# Fitting a helical minibinder to a surface of loops

A site that mixes nonpolar and charged side chains poses a chemical problem: a binder must cover the greasy patches without stripping water from charges it cannot pair. Here such a site, built mostly from loops, lies on a DUF2778 domain-containing protein from Xanthobacter tagetidis.

Target sequence: MARERDAYGDLATRDADKDHVPWAKADVALPTPGSGYAVYDIVGQTVYMPNGDRLEAHSGYGKMFDDPRHVSKRMVGPTPPNTYNLVMREALFHGVEAIRMHPVEKDKMFGRDGILTHSYLLGPRGDSNGCVSFRDYEKFLAAFKRGEVKQLIVVAELANPPAPANPLLAWLSGNKR

Starting binder, 76 residues in three helices: HTVAELIDFFDVDPADVLGGTPASRRLLSLLRQMMAVIDDVDGNDPSAAEQERYQDRFVDLNQEYHRVRDAARAAQ

The two are predicted to dock like this:
Amino acid sequence: MARERDAYGDLATRDADKDHVPWAKADVALPTPGSGYAVYDIVGQTVYMPNGDRLEAHSGYGKMFDDPRHVSKRMVGPTPPNTYNLVMREALFHGVEAIRMHPVEKDKMFGRDGILTHSYLLGPRGDSNGCVSFRDYEKFLAAFKRGEVKQLIVVAELANPPAPANPLLAWLSGNKR
Amino acid sequence: HTVAELIDFFDVDPADVLGGTPASRRLLSLLRQMMAVIDDVDGNDPSAAEQERYQDRFVDLNQEYHRVRDAARAAQ
């Protein structure tokens, strides 16, 4: 059923339905050891790793930072939702061992290309030109080099994100911010 | 693009770019150059190689922005 998905732009101007967003929420299976993929939830600002790690990550720039409404916008939008095959970039990218993200569904890229994973390069918030920008990139890079992650699945928002790893600390952080 | 539009688009602190100092003028110039990169990409249908060059240039400009801003804030 997509009834909650019927509320695109028109219903987004009404305050009566706060759950409606103009993007599809994804029902993607989270990775497990040996699955070979990680999942990036743009709204959740989180990459879920096969070993159970949850890495903070971001994409997009300026006022479009982490906002899936803008995934079609070159240079400034977040990473387009897709499945990406990962290959190490041949040379460093601004001093970083960046990983190339090759989309499986090339027709869902909005003309965008050259998307990478990397550490923070565009300021302390983790802004990017659409690359997936990690706070603790060395953890993602190490997992990739060990062969644990061959694909990155990018979604606008997980429909059912997992509970926080430490619910007491997550409750305090979420309620006290 | 107006100064107000650049501040809003790039989500920067207005105090960094509106001070009338050489540093603030340099920061505003960098925002304009970054916007020019975005405008060029939006106005064209760049090849994969062109998109990579635009990205390289944008990252360079942005890193210079932060370098100049941090130096200016430290001198205050």
């Amino acid at each position: 059923m997509a009834r909650e998905r019927d509320a695109y732009g028109d219903l987004a101007t009404r305050d009566a339905d706060k759950d409606h967003v103009p993007w599809a929420k994804a029902d993607v299976a989270l990775p497990t050891p040996g699955s070979g993929y990680a999942v990036y939830d743009i709204v959740g600002q989180t990459v879920y790793m096969p070993n159970g790690d949850r890495l903070e990550a971001h994409s997009g720039y300026g006022k479009m930072f982490d906002d899936p409404r803008h995934v079609s916008k070159r240079m400034v939008g977040p990473t387009p939702p897709n499945t990406y095959n990962l290959v190490m970039r041949e040379a460093l990218f601004h001093g970083v061992e960046a990983i190339r993200m090759h989309p499986v569904e090339k027709d869902k890229m909005f003309g965008r290309d050259g998307i990478l994973t990397h550490s923070y390069l565009l300021g302390p918030r983790g802004d990017s030109n659409g690359c997936v920008s990690f706070r603790d990139y060395e953890k993602f890079l190490a997992a990739f080099k060990r062969g644990e992650v061959k694909q990155l699945i990018v979604v606008a928002e997980l429909a059912n994100p997992p509970a926080p790893a430490n619910p007491l600390l997550a409750w305090l952080s979420g309620n006290k911010r | 693009h107006t100064v107000a539009e650049l501040i809003d688009f790039f989500d920067v602190d207005p105090a960094d770019v509106l001070g009338g100092t050489p540093a603030s003028r340099r920061l505003l110039s960098l925002l304009r150059q970054m916007m020019a990169v975005i405008d060029d990409v939006d106005g064209n249908d760049p090849s994969a190689a062109e998109q990579e060059r635009y990205q390289d240039r944008f990252v360079d400009l942005n890193q210079e922005y932060h370098r100049v801003r941090d130096a200016a804030r430290a001198a205050q």

All structures and effects described here come from computational prediction, evaluated at the binding interface, and none is measured. Each candidate is compared with the parent sequence, the best design up to that point, and its substitutions carry forward only if it outperforms that parent.

## 1. Positions 25 and 48

Changing arginine 25 to proline and alanine 48 to glutamate is predicted to be neutral. Position 25, in helix 2, has no lasting target contact in either form. In helix 3, Glu48 lies against the target's Asp113 as alanine did, and the pairing of like charges carries no evident cost.

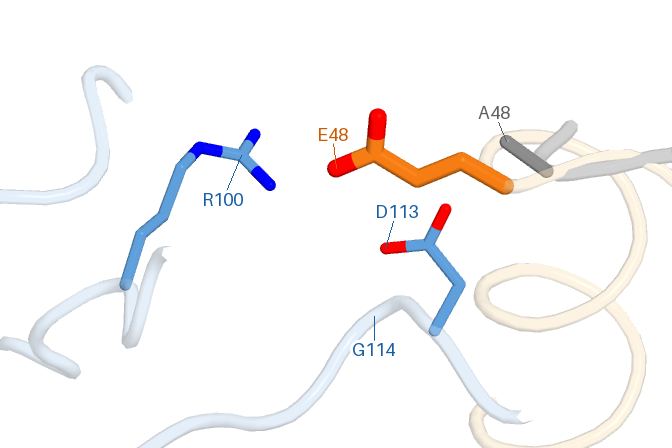
Alanine 48 to glutamate near target Arg100 and Asp113, with the old side chain gray, the new one orange and target residues blue. Only one of the repeated predictions is pictured each time, with dashes for its possible hydrogen bonds; the description keeps to bonds found in a majority of the models.

## 2. Positions 54 and 59

Tyrosine 54 to tryptophan with valine 59 to glutamate is predicted to impair binding severely. In the parent's helix 3, Tyr54 meets target Met75, and Val59 sits against target Phe93, His94 and Leu122. The candidate cannot be placed reliably, so its contacts are unknown. A charge in valine's largely nonpolar niche is one plausible cause, and tryptophan's bulk another.

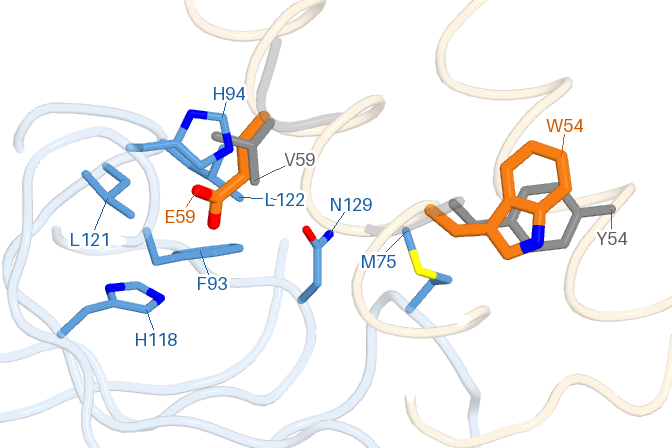
Tyrosine 54 to tryptophan and valine 59 to glutamate, with target Met75, Phe93, His94 and Leu122.

## 3. Positions 48 and 66

With alanine 48 to glutamate and histidine 66 to tyrosine, the candidate outperforms its parent in silico. His66, in helix 3, touches target Gly123, while the larger tyrosine also covers Pro124. Elsewhere, binder Met34 reaches target Tyr61, and binder Tyr54 loses its packing with Met75. Glu48 again neighbours target Asp113, as in the neutral candidate 1, so the new ring is the likelier cause. Both substitutions enter the parent sequence.

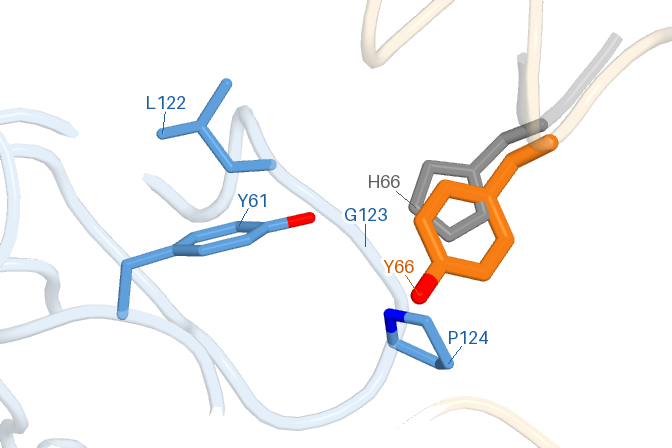
Histidine 66 to tyrosine beside target Leu122, Gly123 and Pro124.

## 4. Positions 8 and 48

Aspartate 8 to tyrosine and glutamate 48 to proline leave predicted binding about the same. In helix 1, Tyr8 trades a salt bridge with target Lys63 for packing, while binder Asp11 takes up the ion pair, perhaps compensating. Pro48 still touches target Asp113, and removing the like charge brings no apparent benefit.

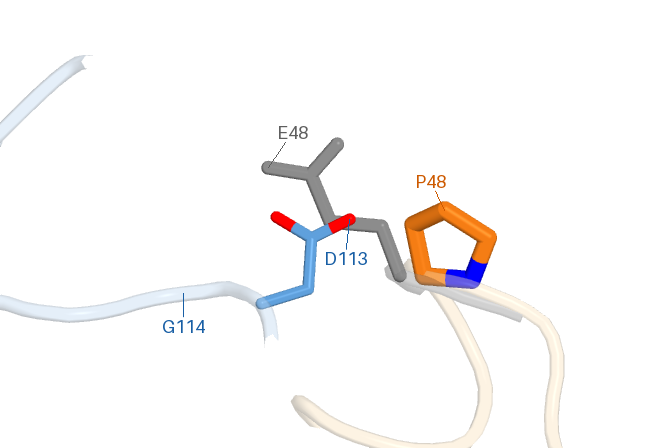
Glutamate 48 to proline near target Asp113 and Gly114.

## 5. Positions 8 and 55

Aspartate 8 to arginine plus glutamine 55 to methionine is predicted to be deleterious. Arg8 only grazes target Lys63, whose salt bridge again passes to binder Asp11. Met55, in helix 3, keeps target Asn129 but exchanges Phe93 for Met75 and Gly114. A positive charge beside lysine may be unfavorable, but the two effects cannot be separated.

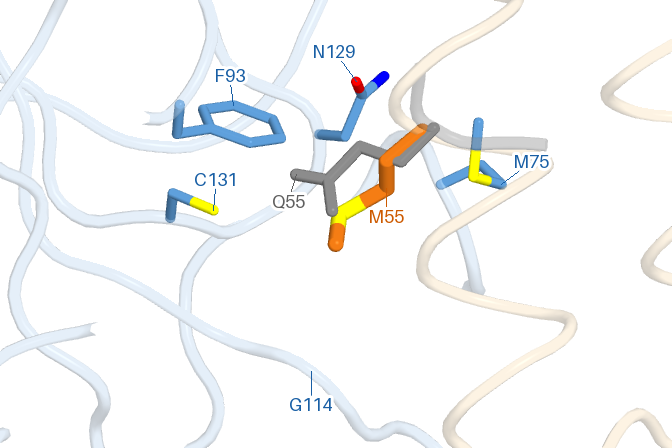
Glutamine 55 to methionine among target Met75, Phe93, Gly114 and Asn129.

## 6. Positions 62 and 66

Asparagine 62 to serine together with tyrosine 66 to phenylalanine is predicted to improve binding. Ser62, in helix 3, retains asparagine's hydrogen bond to target Tyr61 and its packing with Tyr61 and Leu122, and adds a hydrogen bond to the Leu122 backbone. Phe66 covers target Leu122 as well as Gly123 and Pro124. The shorter side chains may let the helix settle closer to this loop. The parent sequence takes both.

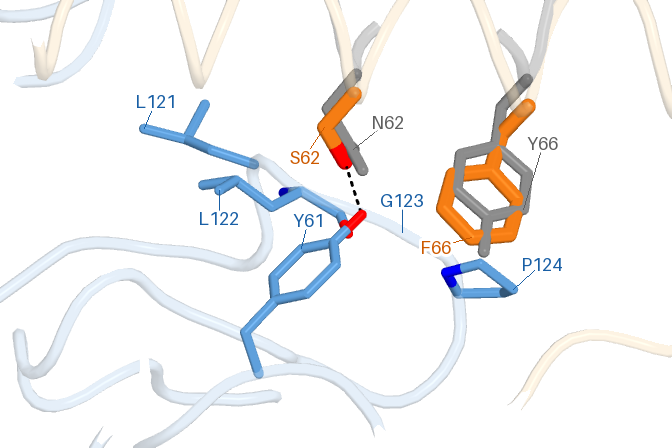
Asparagine 62 to serine and tyrosine 66 to phenylalanine, with target Tyr61, Leu122, Gly123 and Pro124.

## 7. Positions 48 and 62

The candidate carrying glutamate 48 to arginine and serine 62 to asparagine is predicted to bind more weakly. Arg48 rests against target Asp113 without forming a salt bridge. With asparagine back, the hydrogen bond to the target's Leu122 backbone disappears, and binder Phe66 loses Leu122 too. This suggests that serine matters, although arginine may share the blame.

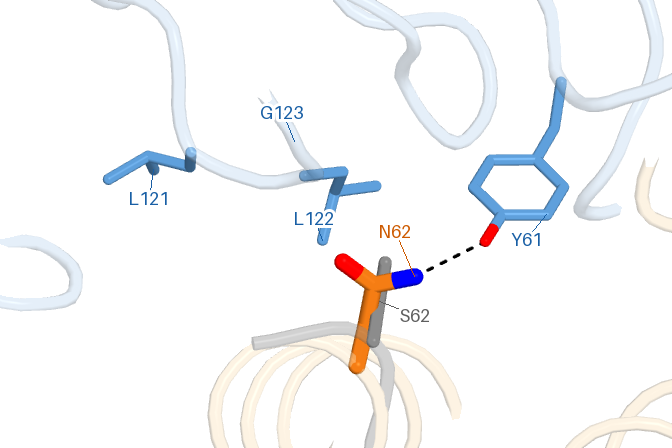
Serine 62 to asparagine beside target Tyr61 and Leu122.

## 8. Positions 51 and 58

Glutamine 51 to glutamate and phenylalanine 58 to histidine, both in helix 3, are predicted to be strongly deleterious. Phe58 nestles among target Tyr61, Met75, Leu122 and Asn129. The smaller, more polar histidine hydrogen-bonds to Asn129 but loses Leu122, and binder Ser62 loses its backbone partner there. Glu51 brings negative charge near target Asp113. Poorer nonpolar packing and repulsion could both contribute.

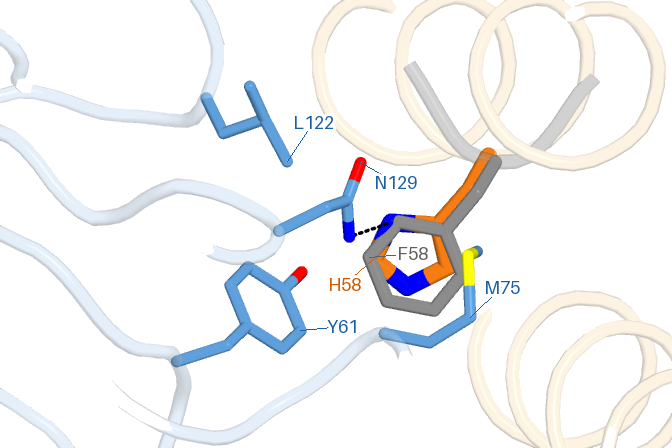
Phenylalanine 58 to histidine among target Tyr61, Met75, Leu122 and Asn129.

## 9. Positions 52 and 55

Glutamate 52 to valine with glutamine 55 to glutamate performs much like the parent in silico. Val52, in helix 3, gives up the salt bridges to target Arg89 and Arg100, and Glu55 moves from target Phe93 and Asn129 to Met75. Ion pairs often yield little net energy, because each partner must shed water to form them.

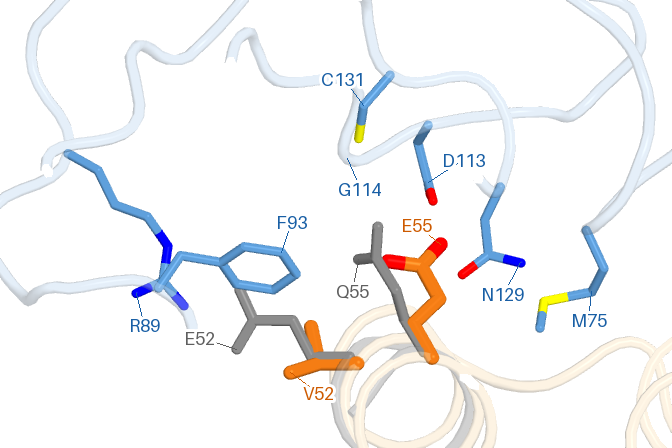
Glutamate 52 to valine and glutamine 55 to glutamate, with target Met75, Arg89, Phe93 and Asn129.

## 10. Positions 42 and 51

For aspartate 42 to valine and glutamine 51 to lysine, the predicted effect is neutral. Asp42, in helix 2, only brushes target Arg74, whereas Val42 meets target Ala7, Tyr8 and Arg74 and makes a backbone hydrogen bond to the last. Lys51 pairs with target Asp113 and bonds to the Gly111 backbone. Binder Val41 loses Arg74, but the contacts do not clearly explain the lack of gain.

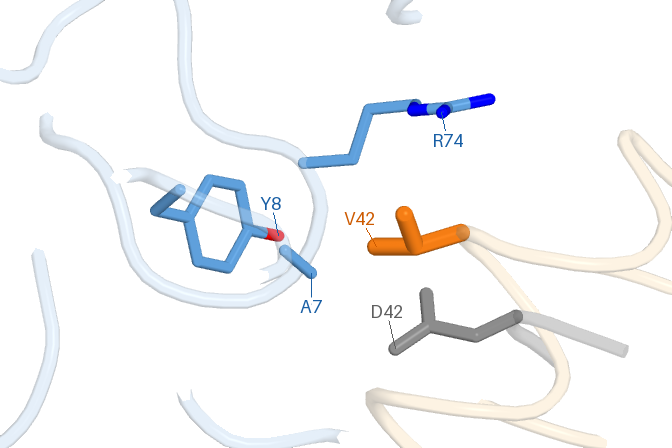
Aspartate 42 to valine near target Ala7, Tyr8 and Arg74.

## 11. Positions 56 and 58

Aspartate 56 to valine combined with phenylalanine 58 to arginine underperforms by a wide margin in silico. Val56, in helix 3, replaces a hydrogen bond to target His94 with packing. Arg58 bonds to target Asn129 but abandons Tyr61 and Leu122, and binder Ser62 again loses its backbone bond. The echo of candidate 8 suggests that a hydrogen bond cannot replace the nonpolar ring.

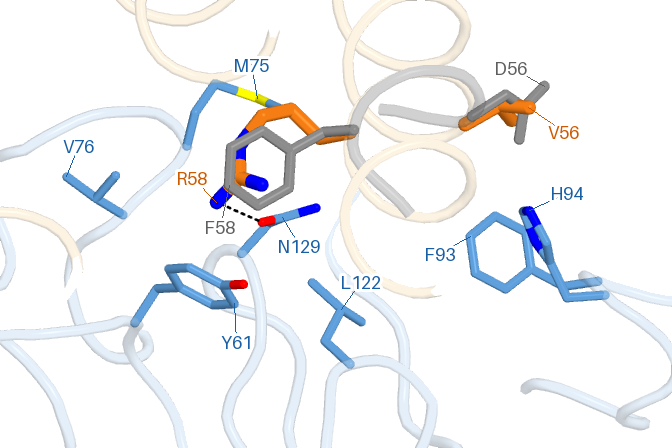
Phenylalanine 58 to arginine and aspartate 56 to valine, with target Tyr61, His94, Leu122 and Asn129.

## 12. Positions 8 and 51

Little change in binding is predicted for aspartate 8 to glutamate and glutamine 51 to phenylalanine. Glu8 keeps its charge but loses the salt bridge to target Lys63. Phe51 leaves a faint contact with target Asp113 to lie against Met75. Either both positions are permissive or their effects cancel.

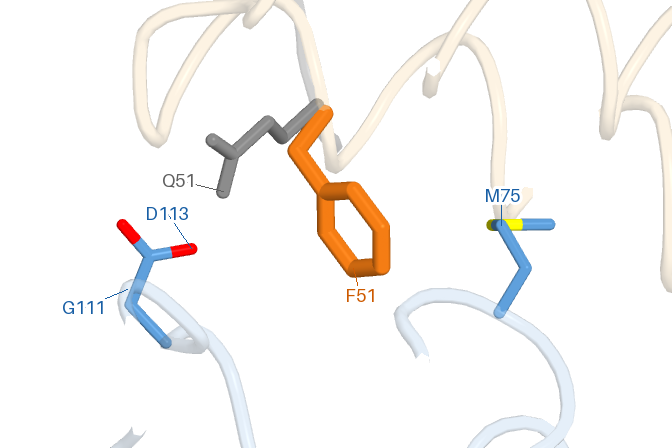
Glutamine 51 to phenylalanine near target Met75 and Asp113.

## 13. Positions 38 and 56

Isoleucine 38 to valine and aspartate 56 to serine are together predicted to be neutral. In helix 2, Ile38 leans on target Val76, while the shorter valine only skims Met75 and Val76. Ser56 preserves the hydrogen bond to target His94, which apparently needs no negative charge.

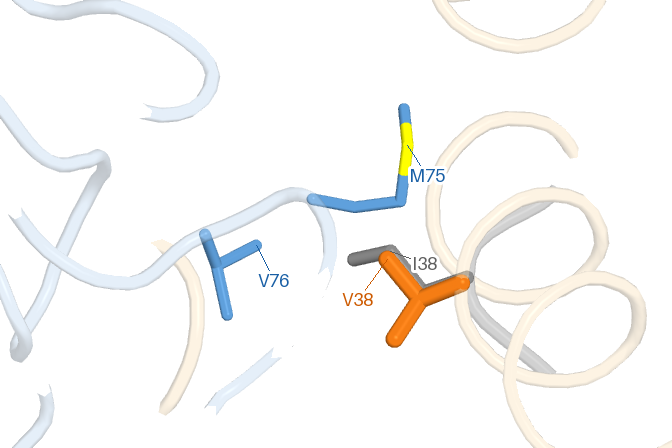
Isoleucine 38 to valine beside target Met75 and Val76.

## 14. Positions 34 and 66

Methionine 34 to arginine with phenylalanine 66 to glutamine is predicted to impair binding. Arg34, in helix 2, hydrogen-bonds to target Tyr61 where methionine packed. Gln66 loses target Pro124 and scarcely reaches Leu122 and Gly123. Binder Phe9 also loses its backbone bond to target Lys63 and its contact with Val76. Either loss of nonpolar surface could be responsible.

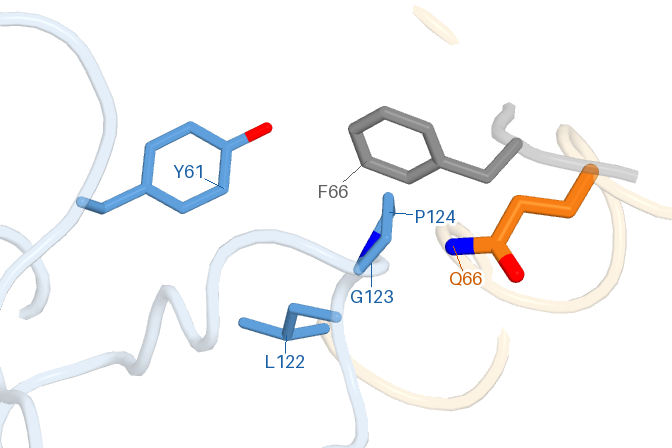
Phenylalanine 66 to glutamine beside target Leu122, Gly123 and Pro124.

## 15. Positions 54 and 66

With tyrosine 54 to isoleucine and phenylalanine 66 to glutamate, the candidate is predicted to bind far more weakly. Ile54 meets target Met75 more fully than tyrosine does. Glu66 hydrogen-bonds to the target's Gly123 backbone, but the ring's packing vanishes and binder Ser62 loses hold of Leu122. Taken with candidate 14, this suggests that the loop prefers a nonpolar cover.

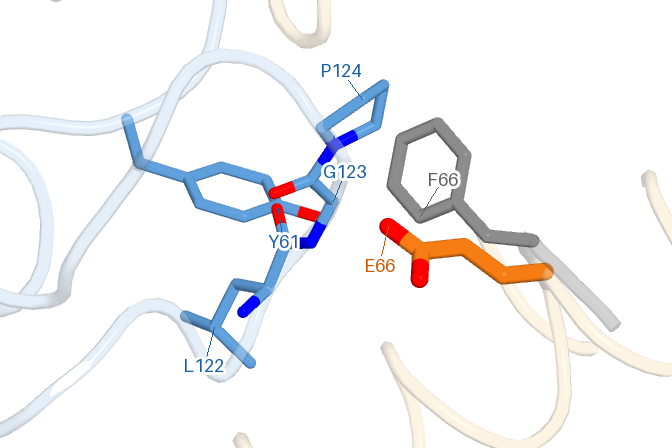
Phenylalanine 66 to glutamate beside target Leu122, Gly123 and Pro124.

## 16. Positions 48 and 59

Glutamate 48 to aspartate plus valine 59 to asparagine underperforms in silico. Asp48 holds a like charge near target Asp113, as glutamate did without evident harm. Asn59 keeps target Leu122 but loses His94, and binder Gln55, Asp56 and Phe58 lose target Phe93, His94 and Leu122, respectively. A polar residue at 59 plausibly unsettles this cluster, consistent with candidate 2.

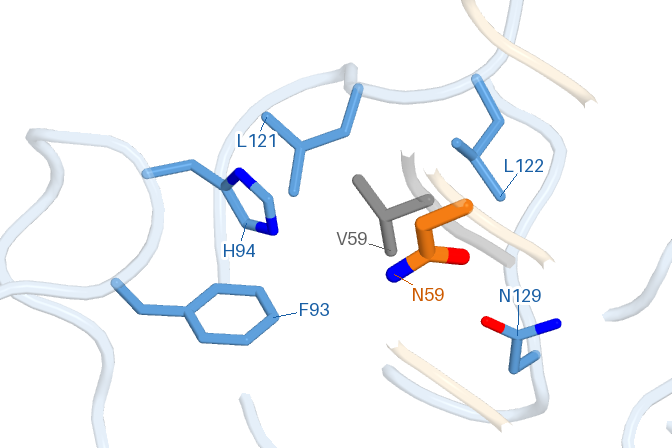
Valine 59 to asparagine among target Phe93, His94 and Leu122.

## 17. Positions 55 and 63

Weaker binding is predicted for glutamine 55 to arginine and glutamine 63 to leucine. Arg55 adds hydrogen bonds to the target backbone at Asp113 and Gly114. Leu63, in helix 3, swaps a bond to the target's Leu121 backbone for packing with Leu122. Binder Phe58 loses contact with Leu122 and Ser62 loses its bond there, which may outweigh the additions.

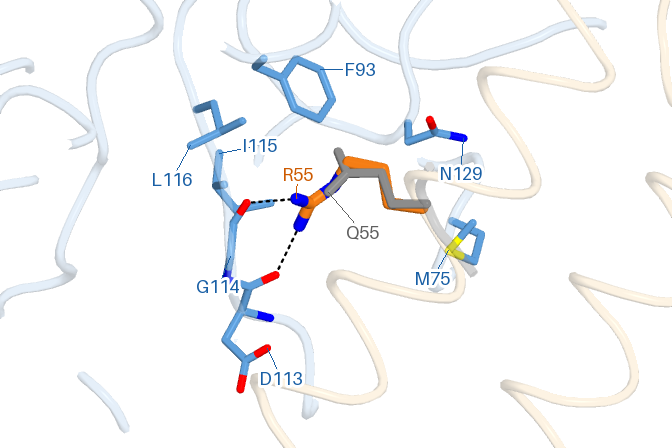
Glutamine 55 to arginine near target Phe93, Asp113, Gly114 and Asn129.

## 18. Positions 52 and 63

Glutamate 52 to alanine and glutamine 63 to arginine make no clear difference to predicted binding. Ala52 forfeits the salt bridges to target Arg89 and Arg100, as valine did. Arg63 lies along target Leu121 instead of bonding to its backbone. Neither polar interaction seems essential.

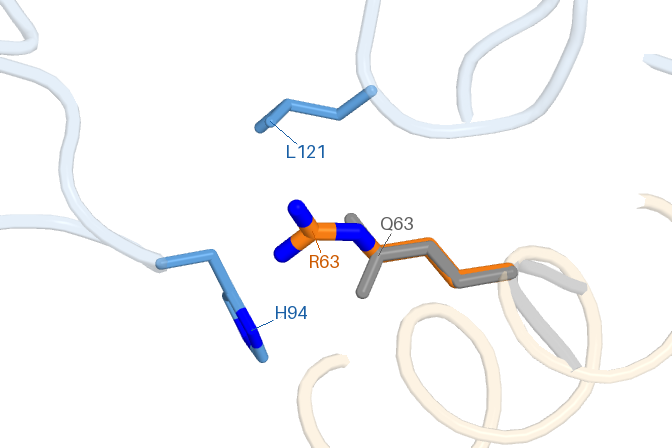
Glutamine 63 to arginine near target His94 and Leu121.

## What this target asks of a binder

The best design is candidate 6, which carries alanine 48 to glutamate, asparagine 62 to serine and histidine 66 to phenylalanine. It far outperforms the starting binder in silico, and its interface is predicted with confidence.

Final sequence: HTVAELIDFFDVDPADVLGGTPASRRLLSLLRQMMAVIDDVDGNDPSEAEQERYQDRFVDLSQEYFRVRDAARAAQ

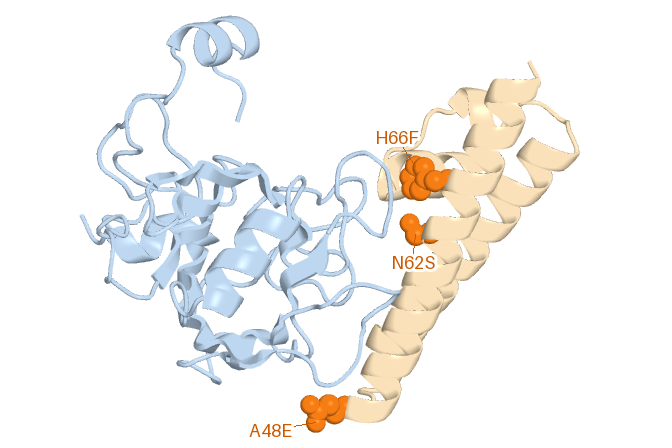
The final complex, with the target pale blue, the binder pale orange and side chains that differ from the start as orange spheres.

Since substitutions came in pairs, the preferences at single positions are inferences. The predictions favor a helix 3 fitted closely around target Leu122. They favor phenylalanine at binder position 58, among target Tyr61, Met75 and Leu122, and a compact nonpolar residue such as valine at 59. Position 62 suits a small serine that can bond to target Tyr61 and the Leu122 backbone, and 66 suits an aromatic ring over target Gly123 and Pro124.

Binder positions 8, 48, 51 and 52 look more forgiving, and their salt bridges or like charges are poor guides to predicted binding. At 55, glutamine is the cautious choice, as methionine and arginine both appear in candidates predicted to bind more weakly. Above all, the predictions argue against polar or charged residues at 58, 59 and 66, even when they offer a new hydrogen bond.